# Fitting a minibinder to chorismate mutase

A phenylalanine, flanked by a proline and lying one helical turn from a lysine, marks this site on chorismate mutase from Hyphomicrobiales. Facing it is a helical minibinder of 75 residues. Every structure and binding effect here is a computational judgement of a predicted interface, not a measurement.

Target: MTVDDRAPRKSPSTCETLADARLAIDALDGEIIDLFAERLAYIRHVVGIKRAAGLPAAIPERVAEVVGNARRNAEQRGLDPELFGPFWEKLVDAAIAEEERLLGG

Starting binder: SSSSSSSRRRFAERMRRIMRREARRRGASSRILRRLDDDFDELIRRLLADPDISDYDFPIAIFMFYLYFFAYYFD

This is the structural model for those sequences.
Amino acid sequence: MTVDDRAPRKSPSTCETLADARLAIDALDGEIIDLFAERLAYIRHVVGIKRAAGLPAAIPERVAEVVGNARRNAEQRGLDPELFGPFWEKLVDAAIAEEERLLGG
Amino acid sequence: SSSSSSSRRRFAERMRRIMRREARRRGASSRILRRLDDDFDELIRRLLADPDISDYDFPIAIFMFYLYFFAYYFD
């Protein structure tokens, strides 16, 4: 990643060349990865909260809510909920597995 | 493990079907669909062979492939 935080990422409408767009997309992809890493940090943090409250890793009503939110968020932005739903479901399954490992292990 | 690997392959194939349907909707030629399959096969081969890829990383890698492939070939 060659674009740093001091230089704002070009918006889609201000990209005039393919090189402009590629730099912006590469920077954006890094930001997307950062957000997934942050999400995992929250997942790991809540293990302590769940342990103290005697709660299991998987809370079915919350799982359904999270996947539903992902579908709605995608749809509202013109993205395919049939892609984001299954993707988010798998992401949640993996997060639950990590929480179970930390709670039980 | 083999059960984790089987689950990953099933998810990957579900995502492939979804991506191919979207590519067709956007007017992809047979050549572009073949490129999708070839690049996706290579990605999955690498992910399944890498012992450091977690269950959390796996779907994210596929999501990033989707973003990159569609940006390159359709925009």
């Amino acid at each position: 990643m060659t674009v740093d935080d001091r230089a704002p990422r070009k918006s889609p409408s201000t990209c005039e060349t393919l090189a402009d767009a590629r730099l912006a997309i590469d920077a954006l992809d890094g930001e997307i990865i950062d957000l997934f890493a942050e999400r995992l940090a929250y997942i790991r943090h809540v293990v302590g909260i769940k342990r103290a409250a005697g709660l299991p890793a998987a809370i079915p009503e919350r799982v359904a809510e999270v996947v539903g939110n992902a579908r709605r968020n995608a749809e509202q932005r013109g993205l395919d909920p049939e892609l984001f739903g299954p993707f988010w479901e798998k992401l949640v399954d993996a997060a639950i597995a990590e929480e179970e490992r930390l709670l039980g292990g | 493990s083999s059960s984790s690997s089987s689950s990953r392959r099933r998810f990957a194939e579900r995502m492939r079907r979804i991506m191919r349907r979207e590519a067709r909707r956007r007017g992809a030629s047979s050549r572009i669909l073949r490129r999708l399959d070839d690049d996706f096969d290579e990605l999955i081969r690498r992910l399944l062979a890498d012992p450091d890829i977690s269950d959390y990383d796996f779907p994210i890698a596929i999501f990033m492939f989707y973003l990159y492939f569609f940006a390159y070939y359709f925009d």

All mutations are in the binder. Each mutant is built on, and compared with, the best design so far: the incumbent.

## p.Asp38Glu/p.Tyr56His

Q: Binder Asp38 has no stable contact, while Tyr56 hydrogen-bonds to the target's Phe36 backbone and touches Leu40, Leu91 and Ala94. Would dropping this mutant mean missing a better binder?

A: No, drop it; predicted binding declines. No reliable pose emerges, but histidine may be too small and polar for this hydrophobic patch.

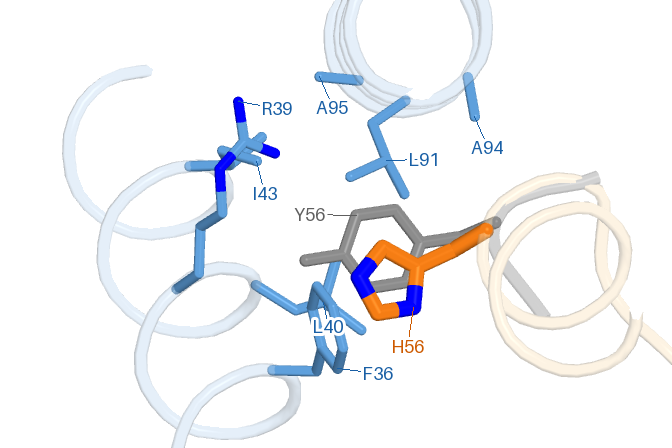
p.Tyr56His near target Phe36 and Leu91, with the old side chain gray, the new orange and target residues blue. Dashes in these pictures mark polar contacts in a single prediction; the description keeps to bonds found in a majority of the models.

## p.Phe11Trp/p.Ile18Val/p.Tyr56Trp

Q: Besides Tyr56, this changes binder Phe11, against target Phe87 and Lys90, and binder Ile18, against target Leu83 and Pro86. Is it worth keeping?

A: No, modelled binding declines. The pose is uncertain, so no single mutation can be blamed.

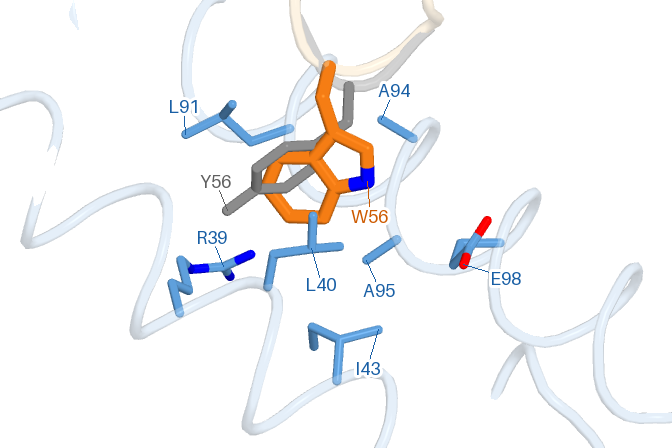
p.Tyr56Trp near target Leu40, Leu91 and Ala94.

## p.Pro59Leu/p.Phe63Leu/p.Tyr66Trp

Q: In binder helix 3, Pro59 meets target Phe87, Lys90 and Leu91; Phe63 meets target Phe36, Phe84 and Phe87; Tyr66 meets target Leu83. What is the impact of replacing them?

A: Negative, the prediction suggests. The binder cannot be placed reliably, perhaps because Leu63 lacks a ring for the target's aromatic cluster.

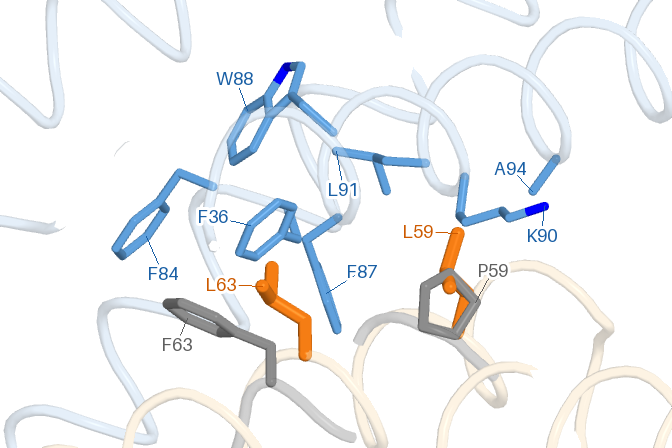
p.Pro59Leu/p.Phe63Leu near target Phe36, Phe84 and Phe87.

## p.Arg8Asn/p.Phe11Trp

Q: In binder helix 1, Arg8 has no lasting partner and Phe11 rests against target Phe87 and Lys90. Would these mutations strengthen binding?

A: Yes, predicted binding strengthens, giving a new incumbent. Asn8 hydrogen-bonds to target Lys90. Trp11 keeps the old contacts and bonds to the target's Pro86 backbone, which phenylalanine, lacking a ring NH, cannot do. Either bond may help.

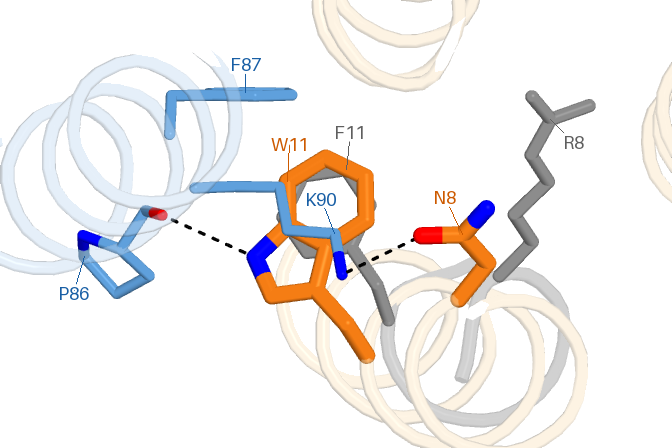
p.Arg8Asn/p.Phe11Trp near target Pro86, Phe87 and Lys90.

## p.Met19Leu/p.Pro59Phe

Q: Binder Met19 grazes target Leu83, and Pro59 touches target Lys90 and Leu91. Gain, loss or no change?

A: A predicted gain, and both carry forward. Leu19 still only grazes, while Phe59 adds target Phe36 and Phe87, plausibly filling out the aromatic cluster. Binder Tyr56 and Tyr66 also gain aromatic contacts, though Ser7 loses its bond to target Lys90 and Ile60 leaves target Leu91.

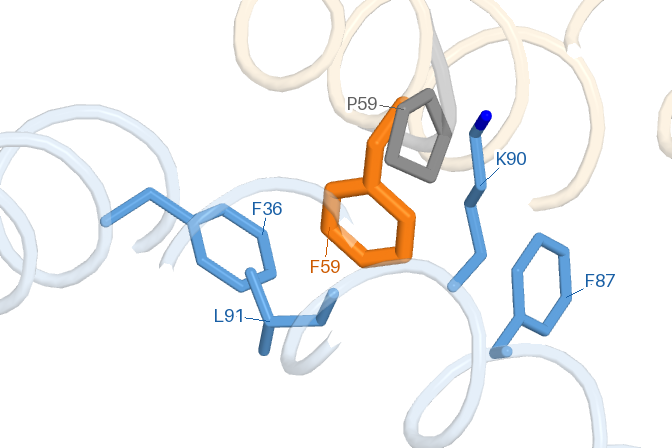
p.Pro59Phe near target Phe36, Phe87, Lys90 and Leu91.

## p.Trp11Met/p.Ile60Val

Q: Binder Trp11 engages target Pro86, Phe87 and Lys90, and Ile60 touches target Phe36. Does this pair improve binding, or is it a liability?

A: It's a large predicted liability. No dependable pose remains; losing tryptophan's ring and hydrogen bond could be responsible, as could shortening Ile60.

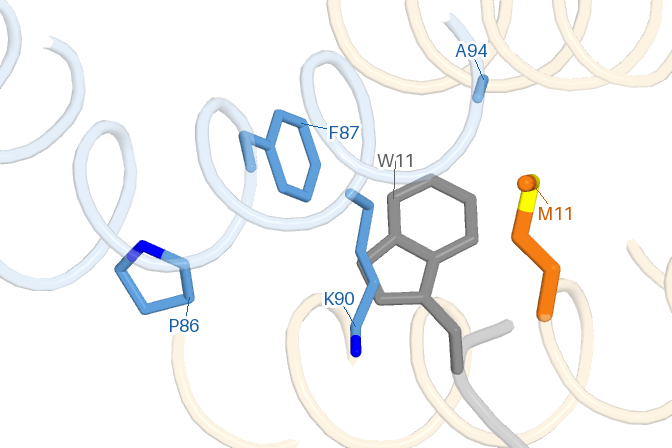
p.Trp11Met near target Pro86, Phe87 and Lys90.

## p.Ser4Arg/p.Glu13Arg/p.Tyr68Asn

Q: Binder Ser4 and Glu13 lack stable contacts, while Tyr68 lies against target Asp29. Would dropping this mutant mean missing a better binder?

A: Yes, keep it; predicted binding improves, and it becomes the incumbent. Asn68 only brushes target Asp29, and neither arginine finds a partner. The contacts don't explain the gain, though added positive charge might suit the site's acidic residues.

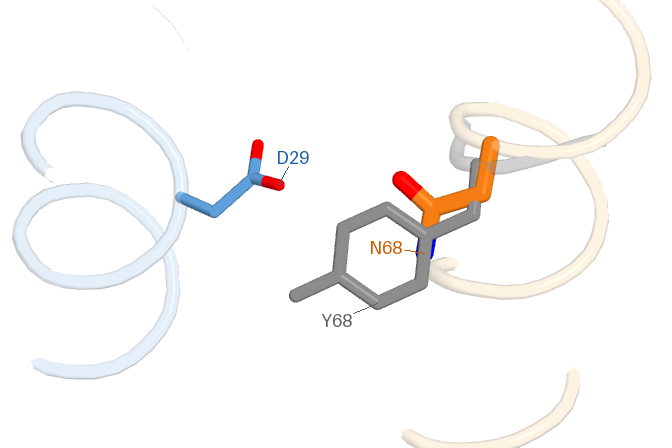
p.Tyr68Asn beside target Asp29.

## p.Ser3Ala/p.Arg31Glu/p.Asp38Arg

Q: Binder Ser3, in helix 1, and Arg31 and Asp38, in helix 2, make no consistent target contact. Are their replacements worth keeping?

A: Yes, computed binding improves, and all three join the incumbent. None engages the target, so contacts offer no explanation.

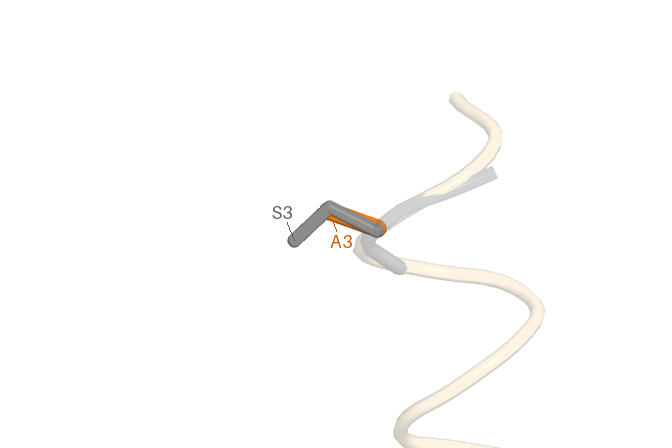
p.Ser3Ala, with no target residue close enough to draw.

## p.Ile18Ala/p.Glu22Ser/p.Ile44Val

Q: Binder Ile18 covers target Leu83 and Pro86, Glu22 sits near the like-charged target Asp80, and Ile44 has no partner. How would you describe the impact?

A: Negative, by prediction. Ala18 merely skims target Glu82 and Leu83. Binder Met15, Leu19 and Ser22 settle against target Leu83, apparently without compensating for isoleucine's lost bulk.

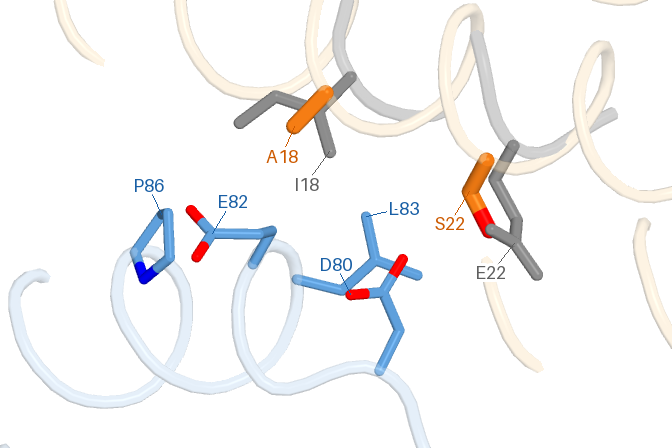
p.Ile18Ala/p.Glu22Ser near target Asp80, Leu83 and Pro86.

## p.Asn8Ala/p.Phe58Met/p.Ala71Phe

Q: Binder Asn8 hydrogen-bonds to target Lys90, Phe58 grazes that lysine, and Ala71 is unengaged. Would binding get stronger?

A: No, it is predicted to weaken sharply. Phe71 reaches target Ile25, but Ala8 and Met58 lose contact, and binder Trp11 loses its backbone bond and its hold on target Phe87. Helix 1 may have slipped.

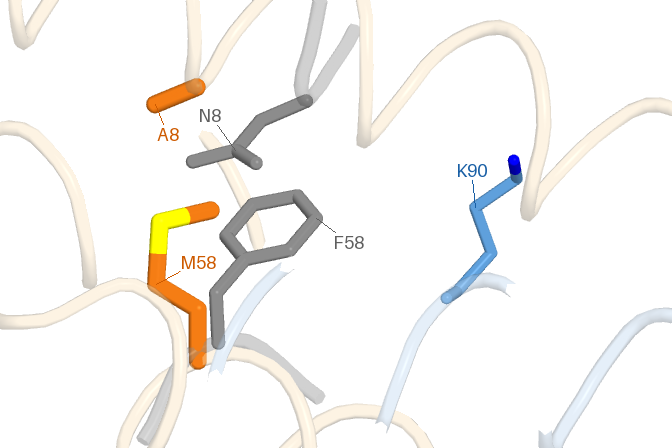
p.Asn8Ala/p.Phe58Met beside target Lys90.

## p.Arg14Glu/p.Phe59Val/p.Met64Phe

Q: Binder Arg14 touches target Pro86 and forms a salt bridge with Glu89. Binder Phe59 sits in the aromatic cluster, and Met64 meets target Asp29 and Ile33. Gain, loss or no change?

A: A predicted loss. Glu14 disengages and Val59 misses target Phe36 and Phe87, probably outweighing Phe64's added contact with target Ile32.

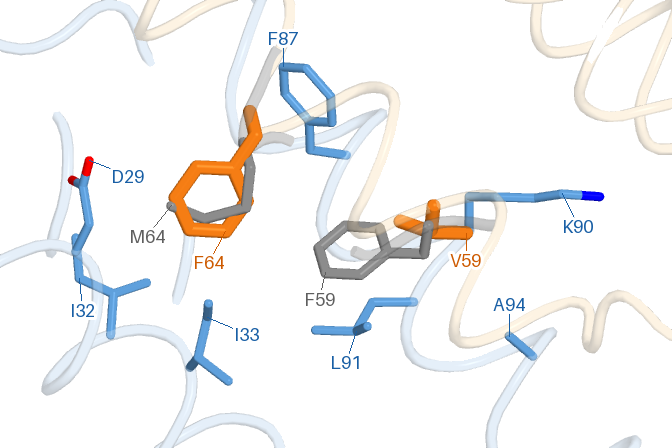
p.Phe59Val/p.Met64Phe near target Ile32, Ile33, Phe87 and Leu91.

## p.Phe63Tyr/p.Met64Ile/p.Leu67Val

Q: Binder Phe63 nestles among target Phe36, Phe84 and Phe87, while Met64 and Leu67 cover target Asp29, Ile32 and Ile33. Improvement or liability?

A: A large modelled liability. Tyr63 keeps its neighbours but may bury a polar hydroxyl among them. Ile64 retains only target Ile33 and Val67 loses contact, which could also hurt.

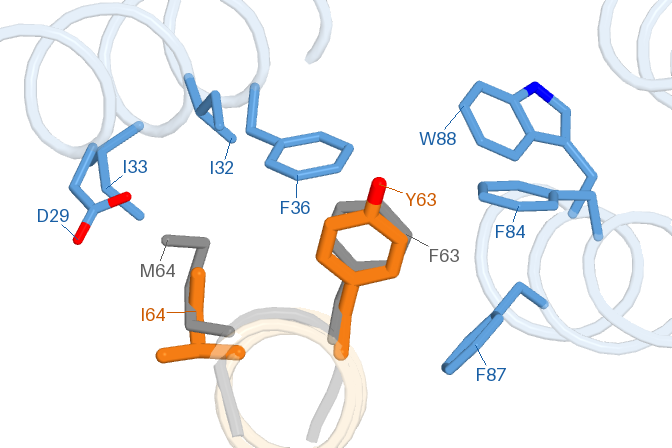
p.Phe63Tyr/p.Met64Ile near target Ile33, Phe36, Phe84 and Phe87.

## p.Glu22Ser/p.Ile53Val

Q: Binder Glu22 lies near target Asp80, and Ile53, in a loop, has no partner. Would dropping this pair mean missing a better binder?

A: No, drop it; predicted binding declines. Neither new residue holds the target. Removing a like charge ought to help, so the contacts leave this unexplained.

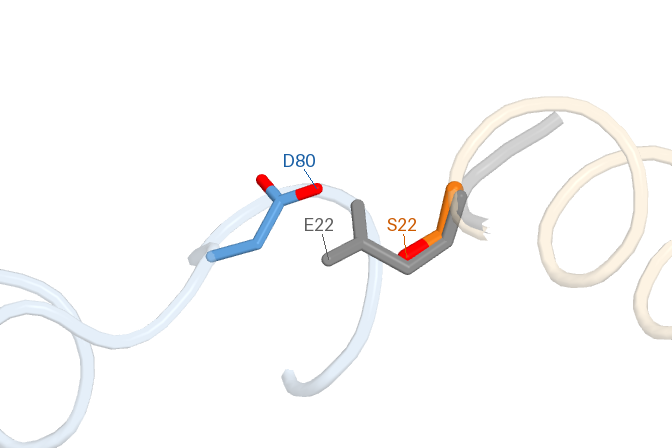
p.Glu22Ser beside target Asp80.

## p.Ser6Ala/p.Ile18Ala

Q: Binder Ser6 is unengaged, while Ile18 covers target Leu83 and Pro86. Would two alanines be worth keeping?

A: No, computed binding falls steeply. Ala6 stays unengaged and Ala18 just brushes target Leu83. Lost hydrophobic cover is the likeliest cause, consistent with the earlier Ala18 mutant.

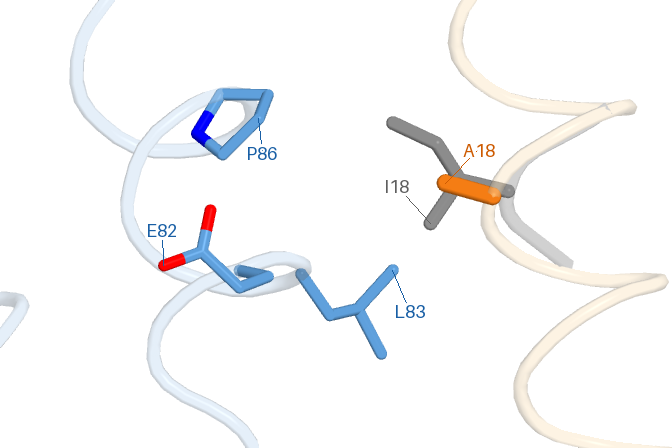
p.Ile18Ala near target Glu82, Leu83 and Pro86.

## p.Ser7Asp/p.Phe59Tyr/p.Phe63Tyr

Q: Binder Ser7 grazes target Lys90, while Phe59 and Phe63 share target Phe36 and Phe87. What is the impact on binding?

A: Strongly negative, in the prediction. Asp7 has no lasting contact, and both tyrosines keep the old neighbours. Their hydroxyls are probably costly to bury in such oily surroundings.

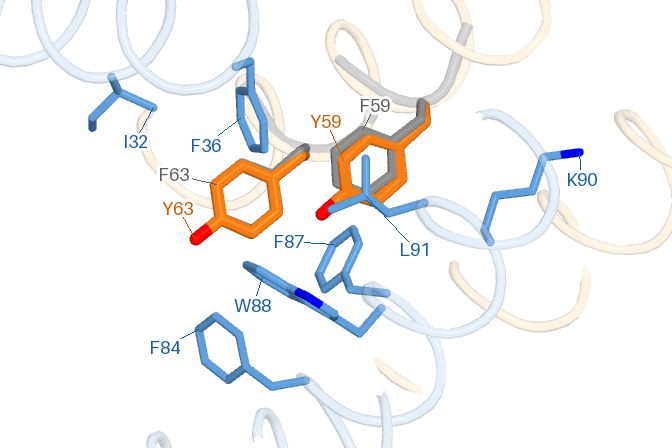
p.Phe59Tyr/p.Phe63Tyr near target Phe36, Phe84 and Phe87.

## p.Arg25Met/p.Phe40Tyr

Q: Binder Arg25 forms a salt bridge with target Asp80, and Phe40 has no target partner. Would these mutations strengthen binding?

A: No, predicted binding stays about the same, and the incumbent stands. Neither replacement engages the target, suggesting that the bridge contributes little.

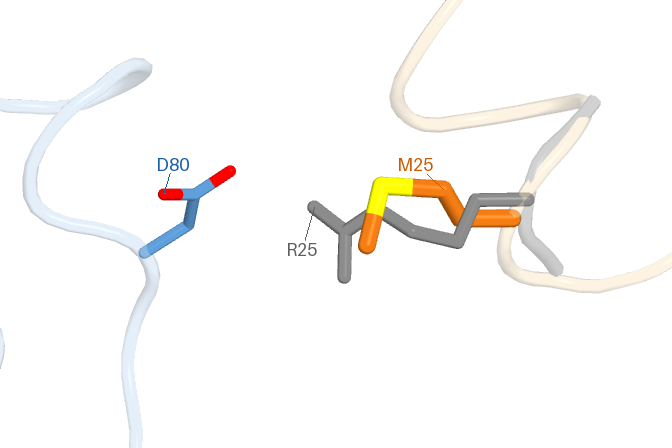
p.Arg25Met beside target Asp80.

## p.Arg25Ala/p.Asp55His/p.Ala71Glu

Q: Binder Arg25 pairs with target Asp80, Asp55 touches target Ala94, and Ala71 is unengaged. Gain, loss or no change?

A: A computed loss. The bridge goes, although His55 hydrogen-bonds to target Lys90 and touches Ala94 and Ala97. Binder Glu71 puts a charge against the target's hydrophobic Ile25, a possible cost, but no cause is isolated.

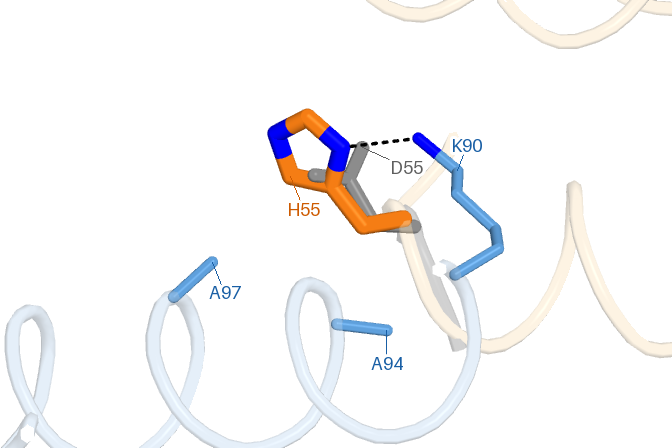
p.Asp55His near target Lys90, Ala94 and Ala97.

## What this target wants

The best design is the incumbent established by p.Ser3Ala/p.Arg31Glu/p.Asp38Arg, which also carries p.Arg8Asn/p.Phe11Trp, p.Met19Leu/p.Pro59Phe and p.Ser4Arg/p.Glu13Arg/p.Tyr68Asn. Its interface is confidently modelled, and its predicted binding is far better than the starting binder's.

Final binder: SSARSSSNRRWARRMRRILRREARRRGASSEILRRLDRDFDELIRRLLADPDISDYDFFIAIFMFYLNFFAYYFD

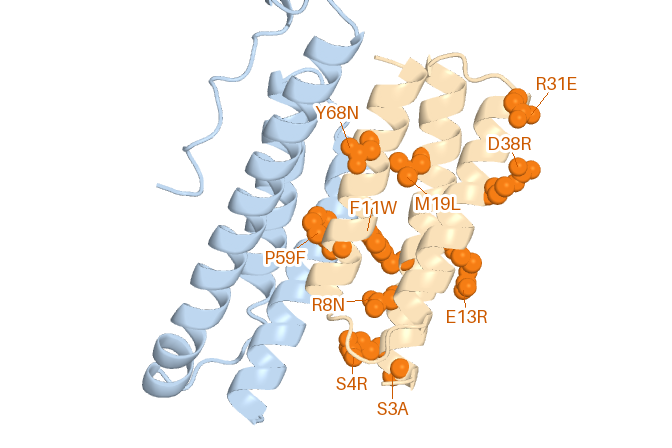
The final complex, with the target pale blue, the binder pale orange and changed side chains as orange spheres.

The predictions favor an aromatic core on binder helix 3: phenylalanines at 59 and 63 against target Phe36 and Phe87, with Tyr56 bonding to the target backbone and hydrophobic Ile60, Met64 and Leu67 alongside. On binder helix 1, they favor Trp11 bonding to target Pro86, Asn8 reaching target Lys90, Arg14 pairing with target Glu89, and a bulky Ile18 over target Leu83.

They disfavor hydroxyls in the phenylalanine cluster, replacing binder Tyr56, and smaller side chains at binder positions 11, 18 and 59. Because the mutations came in groups, each of these preferences remains an inference.